Client: My target is a DUF1737 domain-containing protein from Paracoccaceae: MSTLYRFLSEQDTSAFCHKVSKALAQGWTLYGSPTQSFDATYGVMRCGQAVIKEVAADYTPDMKLGEQ

My starting binder is this nanobody: EVQLVESGGGLVEAGGSLRLSCVASGLTDDIEALAWFRQVPGQEREFVSHIRLYGGSTYYADSVKGRFTISRDNAKNAMYLQMNELKPDDTAVYYCAARDSDNDDYSGQSYADFWGQGTQVTVSS

Predicted starting complex, target first:
């Protein structure tokens, strides 16, 4: 049994909210507070949110986190 | 299976315009963005633009901002890149790309999971 970690990131539009909501529907849970930061290269704000998930299998670096 | 086929490349004089097309098939609900990258021989693929499938937000590299416009036609499963005010430095092979929602990389060519074959754009001075 292992805990998986993802840091979801998106521009500060509803796309971020949909990205997080999709992860929640797939069994991920929120971890910590969301973040906002300024992306000076593109002049936009970005949002971030850590999510975690408990899985029965051992962690493997050979697979995408969302597929474990 | 995701398949991406680019078209619309060619030779154009500096200051001119081209429109690239990408026909996408096999897109699953897990595809969250479509993108354009470009590559000059001997270099890694360079980000040009992307469009988010939810909400339609667009994003551009600084070098093309104001000159290039990405758009999408859901009915035709097509993505376009309108390239105006072309410069010799825009000469490259242009790739259509797609990003899976399970991808945790946000920079470089690892941003995308699926790639087309590329279409050549050559801008003469």
């Amino acid at each position: 049994m292992s805990t998986l970690y993802r840091f979801l990131s998106e521009q500060d539009t509803s796309a971020f909210c949909h990205k997080v909501s999709k992860a929640l529907a797939q069994g991920w849970t929120l971890y910590g507070s969301p973040t906002q930061s300024f992306d000076a290269t593109y002049g936009v704000m970005r949002c971030g949110q850590a999510v975690i998930k408990e899985v029965a299998a051992d962690y493997t670096p050979d697979m995408k986190l969302g597929e474990q | 299976e995701v398949q991406l086929v680019e078209s619309g490349g060619g030779l154009v004089e500096a200051g001119g315009s081209l429109r690239l097309s990408c026909v996408a098939s096999g897109l699953t609900d897990d595809i969250e963005a479509l993108a354009w990258f470009r590559q000059v021989p001997g270099q890694e693929r360079e980000f040009v633009s992307h469009i988010r499938l939810y909400g339609g937000s667009t994003y551009y590299a600084d070098s093309v901002k104001g000159r290039f416009t990405i758009s999408r036609d859901n009915a035709k499963n097509a993505m376009y890149l309108q390239m105006n005010e072309l410069k010799p430095d825009d000469t490259a092979v242009y790739y259509c790309a797609a990003r899976d929602s399970d991808n945790d990389d946000y920079s470089g060519q690892s941003y995308a999971d699926f790639w087309g074959q590329g279409t050549q754009v050559t801008v003469s001075s």

How does it sit?

Consultant: The predictions give it no settled position. All structures and outcomes here are computed, with no measurement behind them. Numbering is sequential along each chain, and each variant is compared with the parent, the best design so far.

Client: Is binding impaired by glutamine in place of the binder's Thr58, in CDR2?

Consultant: No, it's predicted to be preserved. Neither version docks convincingly, and the parent stays.

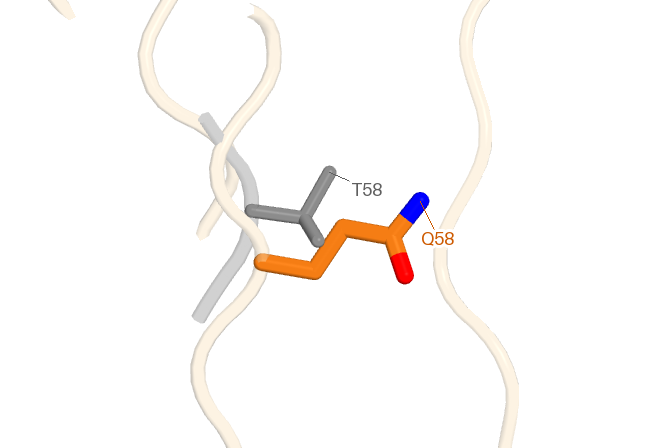
Glutamine in place of Thr58, old side chain gray and new orange, with no target residue near enough to appear in blue. Each close-up shows one of several predicted models, with close polar atoms joined by dashes; a bond that most other predictions lack is treated as absent in the text.

Client: Which way does affinity move with leucine in place of Ser101, in CDR3?

Consultant: Downward, in the prediction. With neither version reliably placed, contacts can't say why.

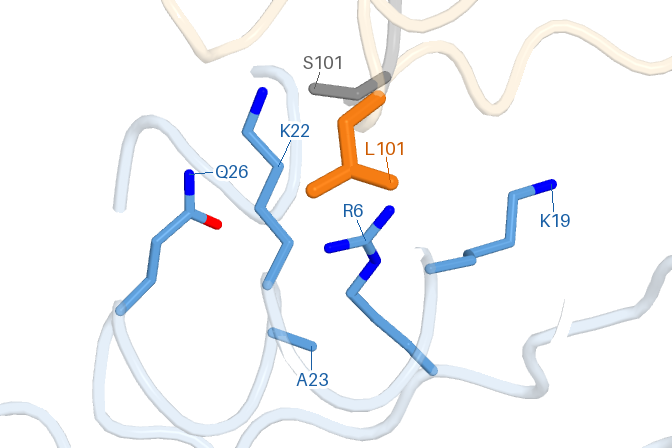
Leucine in place of Ser101, with target Arg6, Lys19 and Lys22.

Client: Is proline in place of CDR3's Asp104 likely to strengthen binding?

Consultant: No, it's expected to weaken it. Proline restricts the backbone, but there's no dependable interface to interpret.

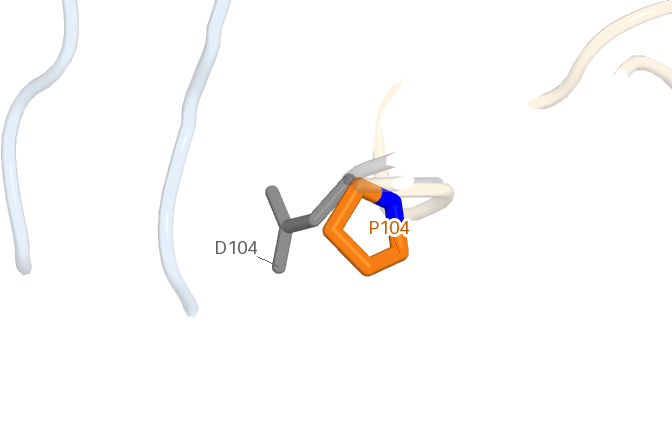
Proline in place of Asp104, the old binder overlaid on the new pose, with no target residue nearby.

Client: Does alanine in place of Asp104 strengthen the hold?

Consultant: No, modelled binding gets weaker. The charge is gone, and the placement remains uncertain.

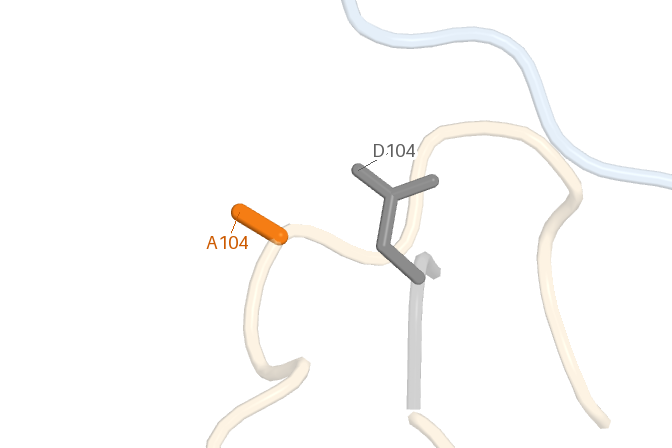
Alanine in place of Asp104, the old binder overlaid on the new pose, with no target residue nearby.

Client: What happens with glutamate in place of Asp104?

Consultant: Predicted affinity falls, still without a settled pose. Glutamate keeps the charge, so aspartate's particular geometry may matter.

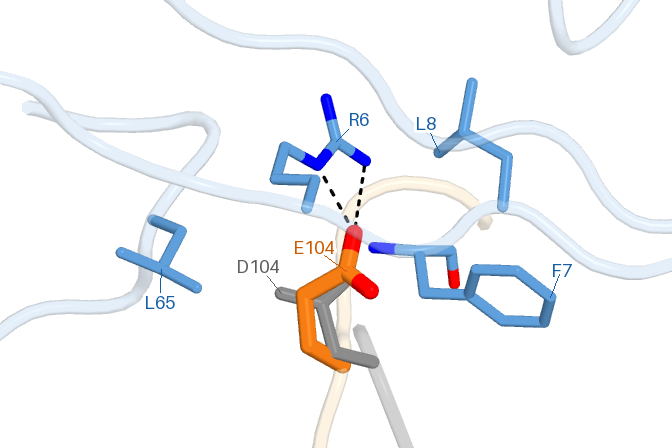
Glutamate in place of Asp104, with target Arg6, Phe7, Leu8 and Leu65.

Client: How does the variant with tyrosine in place of CDR2's Arg52 compare with the parent?

Consultant: It's predicted to bind more tightly, and becomes the parent. A credible pose appears, with Tyr52 hydrogen-bonding to target Glu10 and resting against it and Ala15. A ring with a polar tip seems to suit this spot, where strand and helix meet.

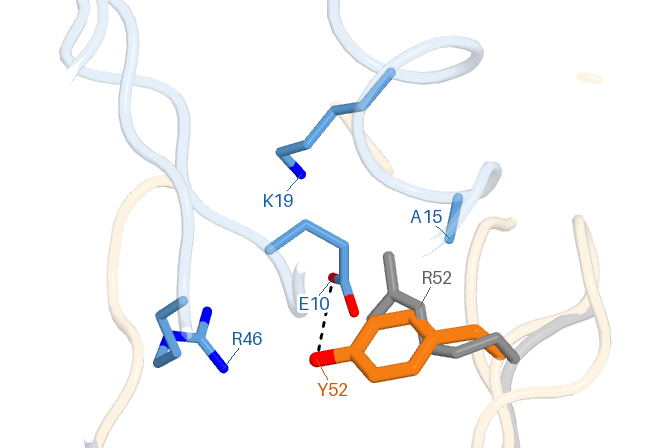
Tyrosine in place of Arg52, with target Glu10, Ala15, Lys19 and Arg46.

Client: Is binding impaired by valine in place of CDR3's Asn103?

Consultant: Yes, in the prediction. Asn103 only grazes target Arg6, yet with valine the pose becomes uncertain. Perhaps branching near the backbone disturbs the loop.

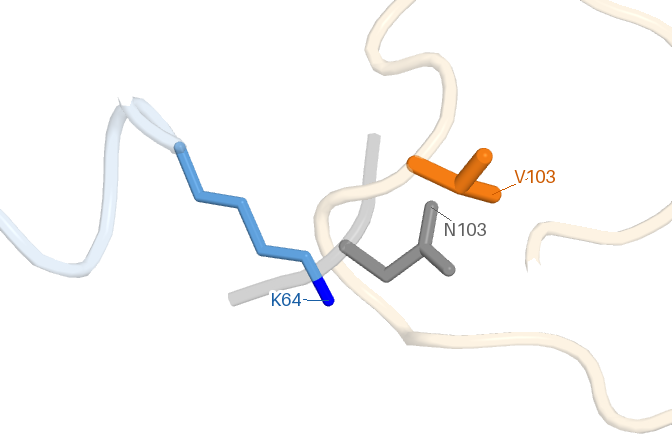
Valine in place of Asn103, with target Lys64.

Client: Where does affinity go with tyrosine in place of Asp30, in CDR1?

Consultant: Downward, as computed. Asp30 forms a salt bridge with target Lys22, and the variant has no reliable placement, plausibly because that pairing is lost.

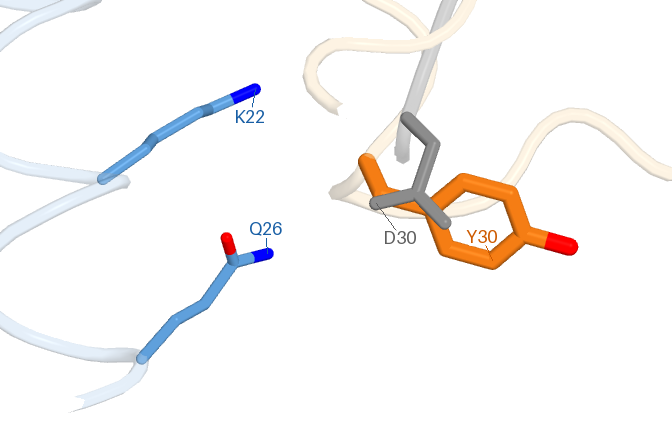
Tyrosine in place of Asp30, with target Lys22 and Gln26.

Client: Is tryptophan in place of the binder's Ser101 likely to strengthen binding?

Consultant: No, it's predicted to be neutral. Its backbone keeps serine's hydrogen bond to target Arg6 and adds one to Lys19, while the ring lies against Arg6, Lys22, Ala23 and Gln26. Binder Asp102 also gains a salt bridge to target Arg6. The extra contact brings no clear benefit, so the parent stays.

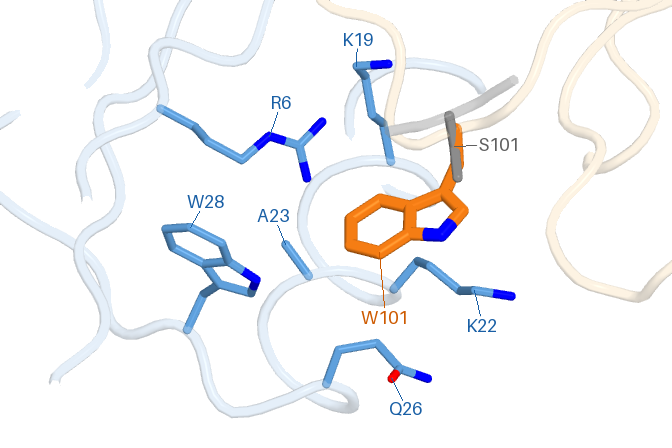
Tryptophan in place of Ser101, with target Arg6, Lys19, Lys22, Ala23 and Gln26.

Client: Does isoleucine in place of CDR2's Tyr54 tighten the hold?

Consultant: No, modelled binding stays roughly where it was. Either residue leans on target His18, suggesting the ring is dispensable. Binder Ser57 gains contact with target Thr13, but the swap isn't kept.

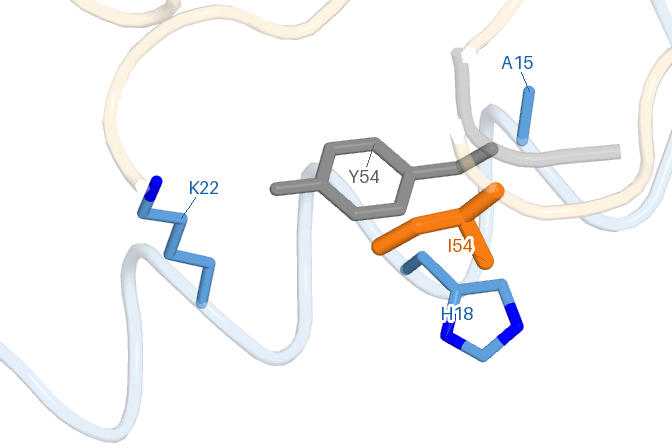
Isoleucine in place of Tyr54, with target Ala15, His18 and Lys22.

Client: What happens with leucine in place of CDR1's Glu32?

Consultant: Predicted affinity rises, giving a new parent. A salt bridge to target Lys19 gives way to packing against Lys19 and Glu10; removing an acid near Glu10 may help. The pose shifts, so binder His50 hydrogen-bonds to target Gln11, and Tyr52 to that residue's backbone. Some contacts go, including binder Phe47's with target Tyr42 and binder Tyr59's with Gln11.

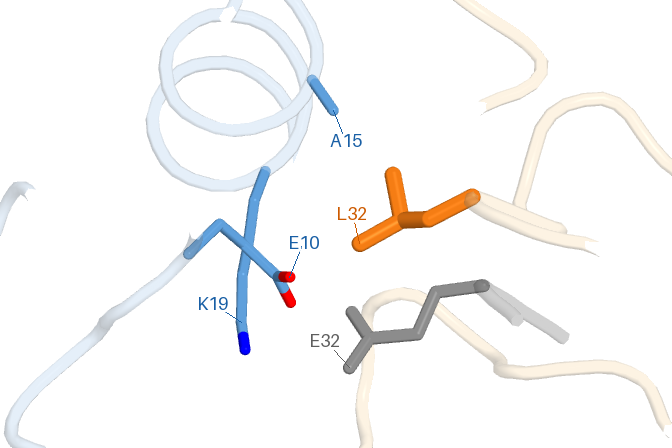
Leucine in place of Glu32, with target Glu10, Ala15 and Lys19.

Client: How does glutamate in place of CDR2's His50 compare?

Consultant: It's predicted to bind far more weakly. Histidine's hydrogen bond to target Gln11 goes, along with any trustworthy pose. An acid may be unwelcome so near the target's Glu10.

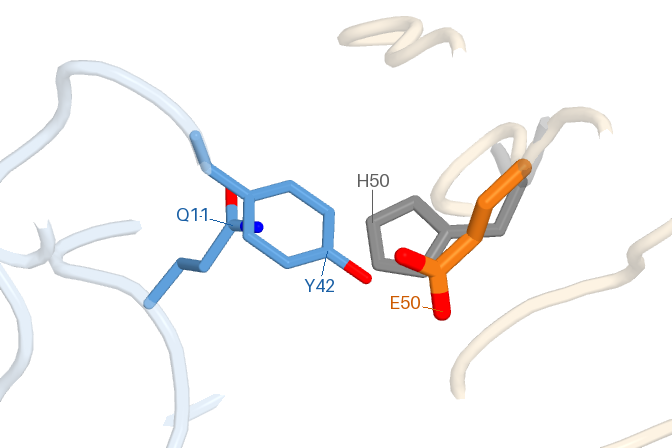
Glutamate in place of His50, with target Gln11 and Tyr42.

Client: Is binding impaired by leucine in place of the binder's Tyr52?

Consultant: Yes, severely, in the prediction. Tyrosine hydrogen-bonds to target Glu10 and the Gln11 backbone while touching Thr13 and Ala15. Leucine's side chain can't make such bonds, which may be why the pose becomes doubtful.

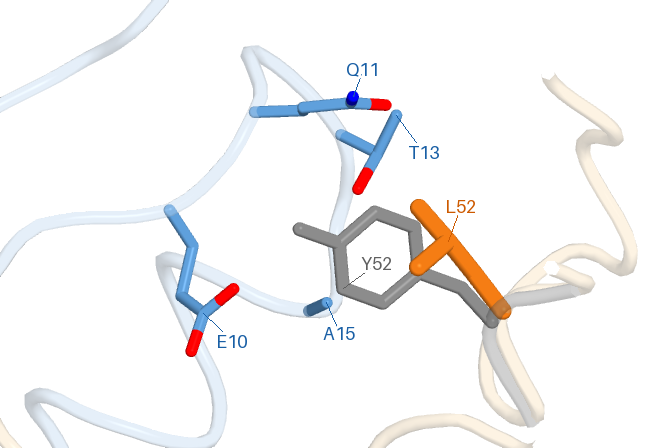
Leucine in place of Tyr52, with target Glu10, Gln11, Thr13 and Ala15.

Client: Which way does affinity move with asparagine in place of CDR3's Asp102?

Consultant: Predicted affinity stays put, as does the parent. Contact with target Gly66 survives, but the salt bridge to Lys22 goes, as do binder Ser101's hydrogen bond and Asp30's packing with that lysine. They appear expendable.

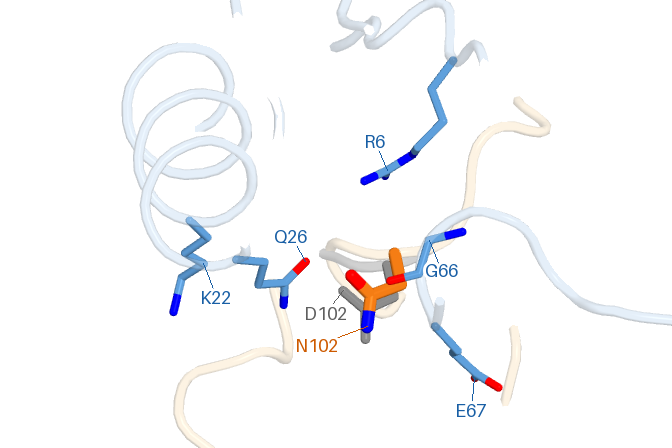
Asparagine in place of Asp102, with target Arg6, Lys22 and Gly66.

Client: Is asparagine in place of CDR3's Tyr106 likely to strengthen binding?

Consultant: Yes, that's the prediction, and the swap is kept. Tyrosine merely rests against target Arg46, whereas asparagine also hydrogen-bonds to it, which probably explains the gain.

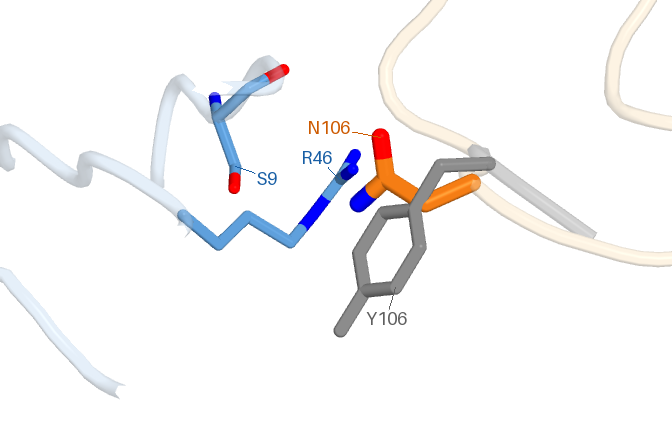
Asparagine in place of Tyr106, with target Ser9 and Arg46.

Client: Does isoleucine in place of the binder's Tyr52 strengthen the hold?

Consultant: No, modelled binding gets far weaker. Of tyrosine's contacts, only target Ala15 remains. The binder shifts, making some new contacts but parting its Leu32 from target Lys19 and its Asn106 from target Arg46. As with leucine, hydrophobic bulk alone seems insufficient.

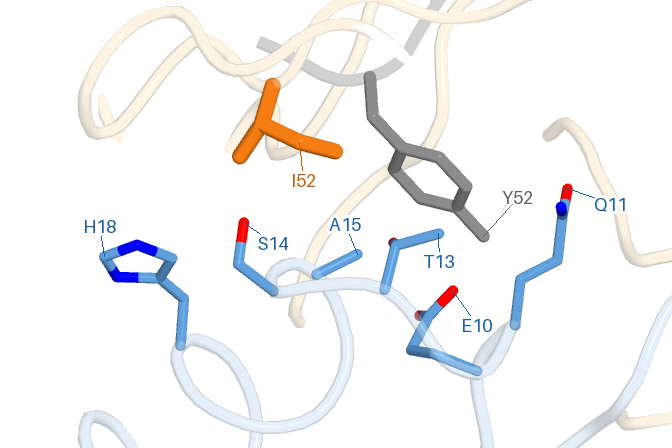
Isoleucine in place of Tyr52, with target Glu10, Gln11, Thr13 and Ala15.

Client: What happens with lysine in place of CDR3's Arg99?

Consultant: Computed affinity falls sharply. Both form a salt bridge with target Glu10 and sit near the like charges of Lys19 and Arg46, so the contacts don't explain the drop.

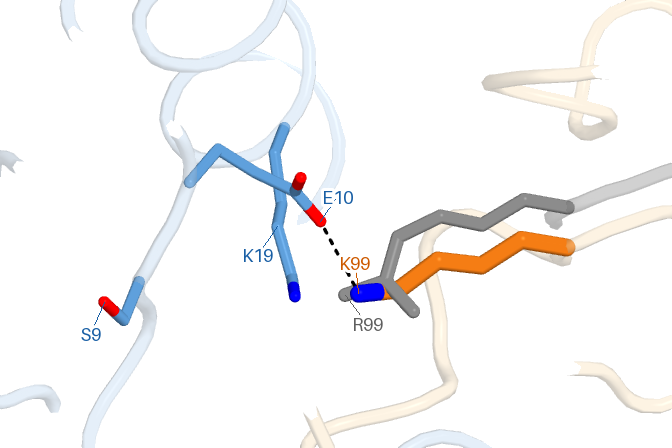
Lysine in place of Arg99, with target Ser9, Glu10 and Lys19.

Client: How does leucine in place of CDR2's Tyr59 compare?

Consultant: It's predicted to bind far more tightly, and becomes the parent. Leucine keeps tyrosine's contacts with target Tyr42 and Val44 and adds Gln11. The smaller side chain may fit this largely hydrophobic patch more snugly.

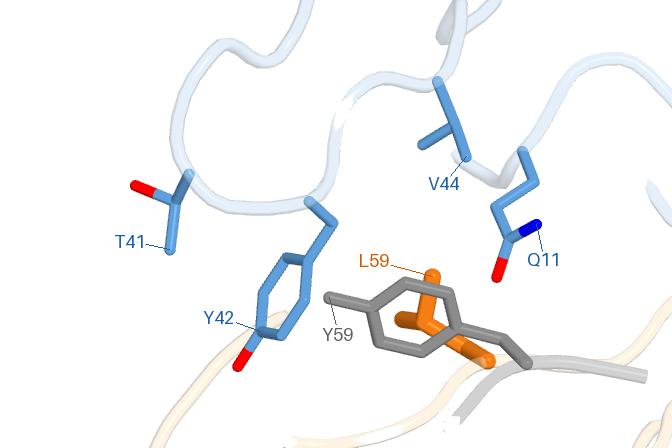
Leucine in place of Tyr59, with target Gln11, Tyr42 and Val44.

Client: Is binding impaired by serine in place of CDR3's Asp100?

Consultant: No, it's expected to be preserved. Serine loses the salt bridge to target Lys22 and finds no lasting partner, while binder Ser101's backbone gains a hydrogen bond to target Arg6, perhaps compensating. The parent stays.

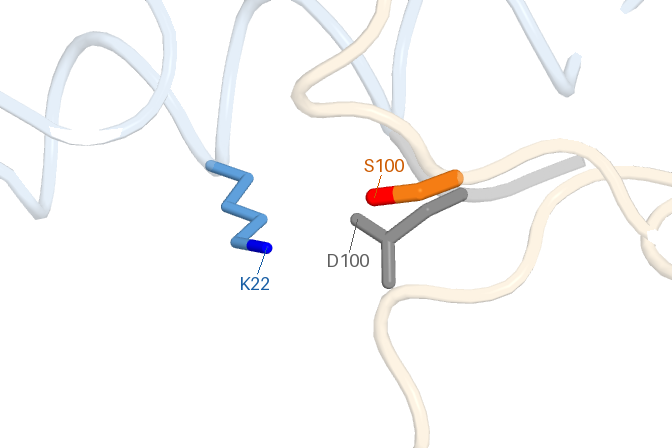
Serine in place of Asp100, with target Lys22.

Client: Which design is best overall?

Consultant: The one carrying Leu32, Tyr52, Leu59 and Asn106, whose predicted interface is confident and far better than the start's: EVQLVESGGGLVEAGGSLRLSCVASGLTDDILALAWFRQVPGQEREFVSHIYLYGGSTLYADSVKGRFTISRDNAKNAMYLQMNELKPDDTAVYYCAARDSDNDDNSGQSYADFWGQGTQVTVSS

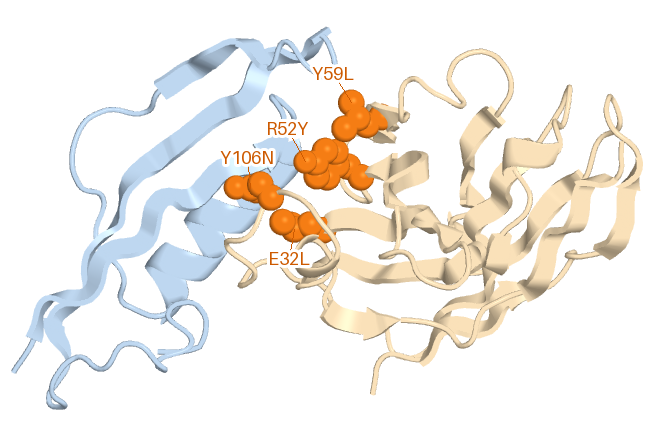
The final complex, target pale blue and binder pale orange, with side chains that differ from the start as orange spheres.

Client: What does this target want from a binder?

Consultant: The predictions favor a core around target Glu10 and Gln11: a hydrogen-bonding ring at binder position 52, histidine at 50 and arginine at 99. Around it they favor leucine at 32 against target Glu10 and Lys19, leucine at 59 against Tyr42 and Val44, and a small amide at 106 for Arg46. Binder Asp30 and Asp104 pair with target Lys22 and Arg6, respectively.

Binder positions 54, 100 and 102 look more tolerant, while 101 accepts tryptophan but, in the starting design, not leucine. The predictions disfavor aliphatic residues at 52, glutamate at 32 or 50, lysine at 99, valine at 103, tyrosine at 30 and replacing Asp104.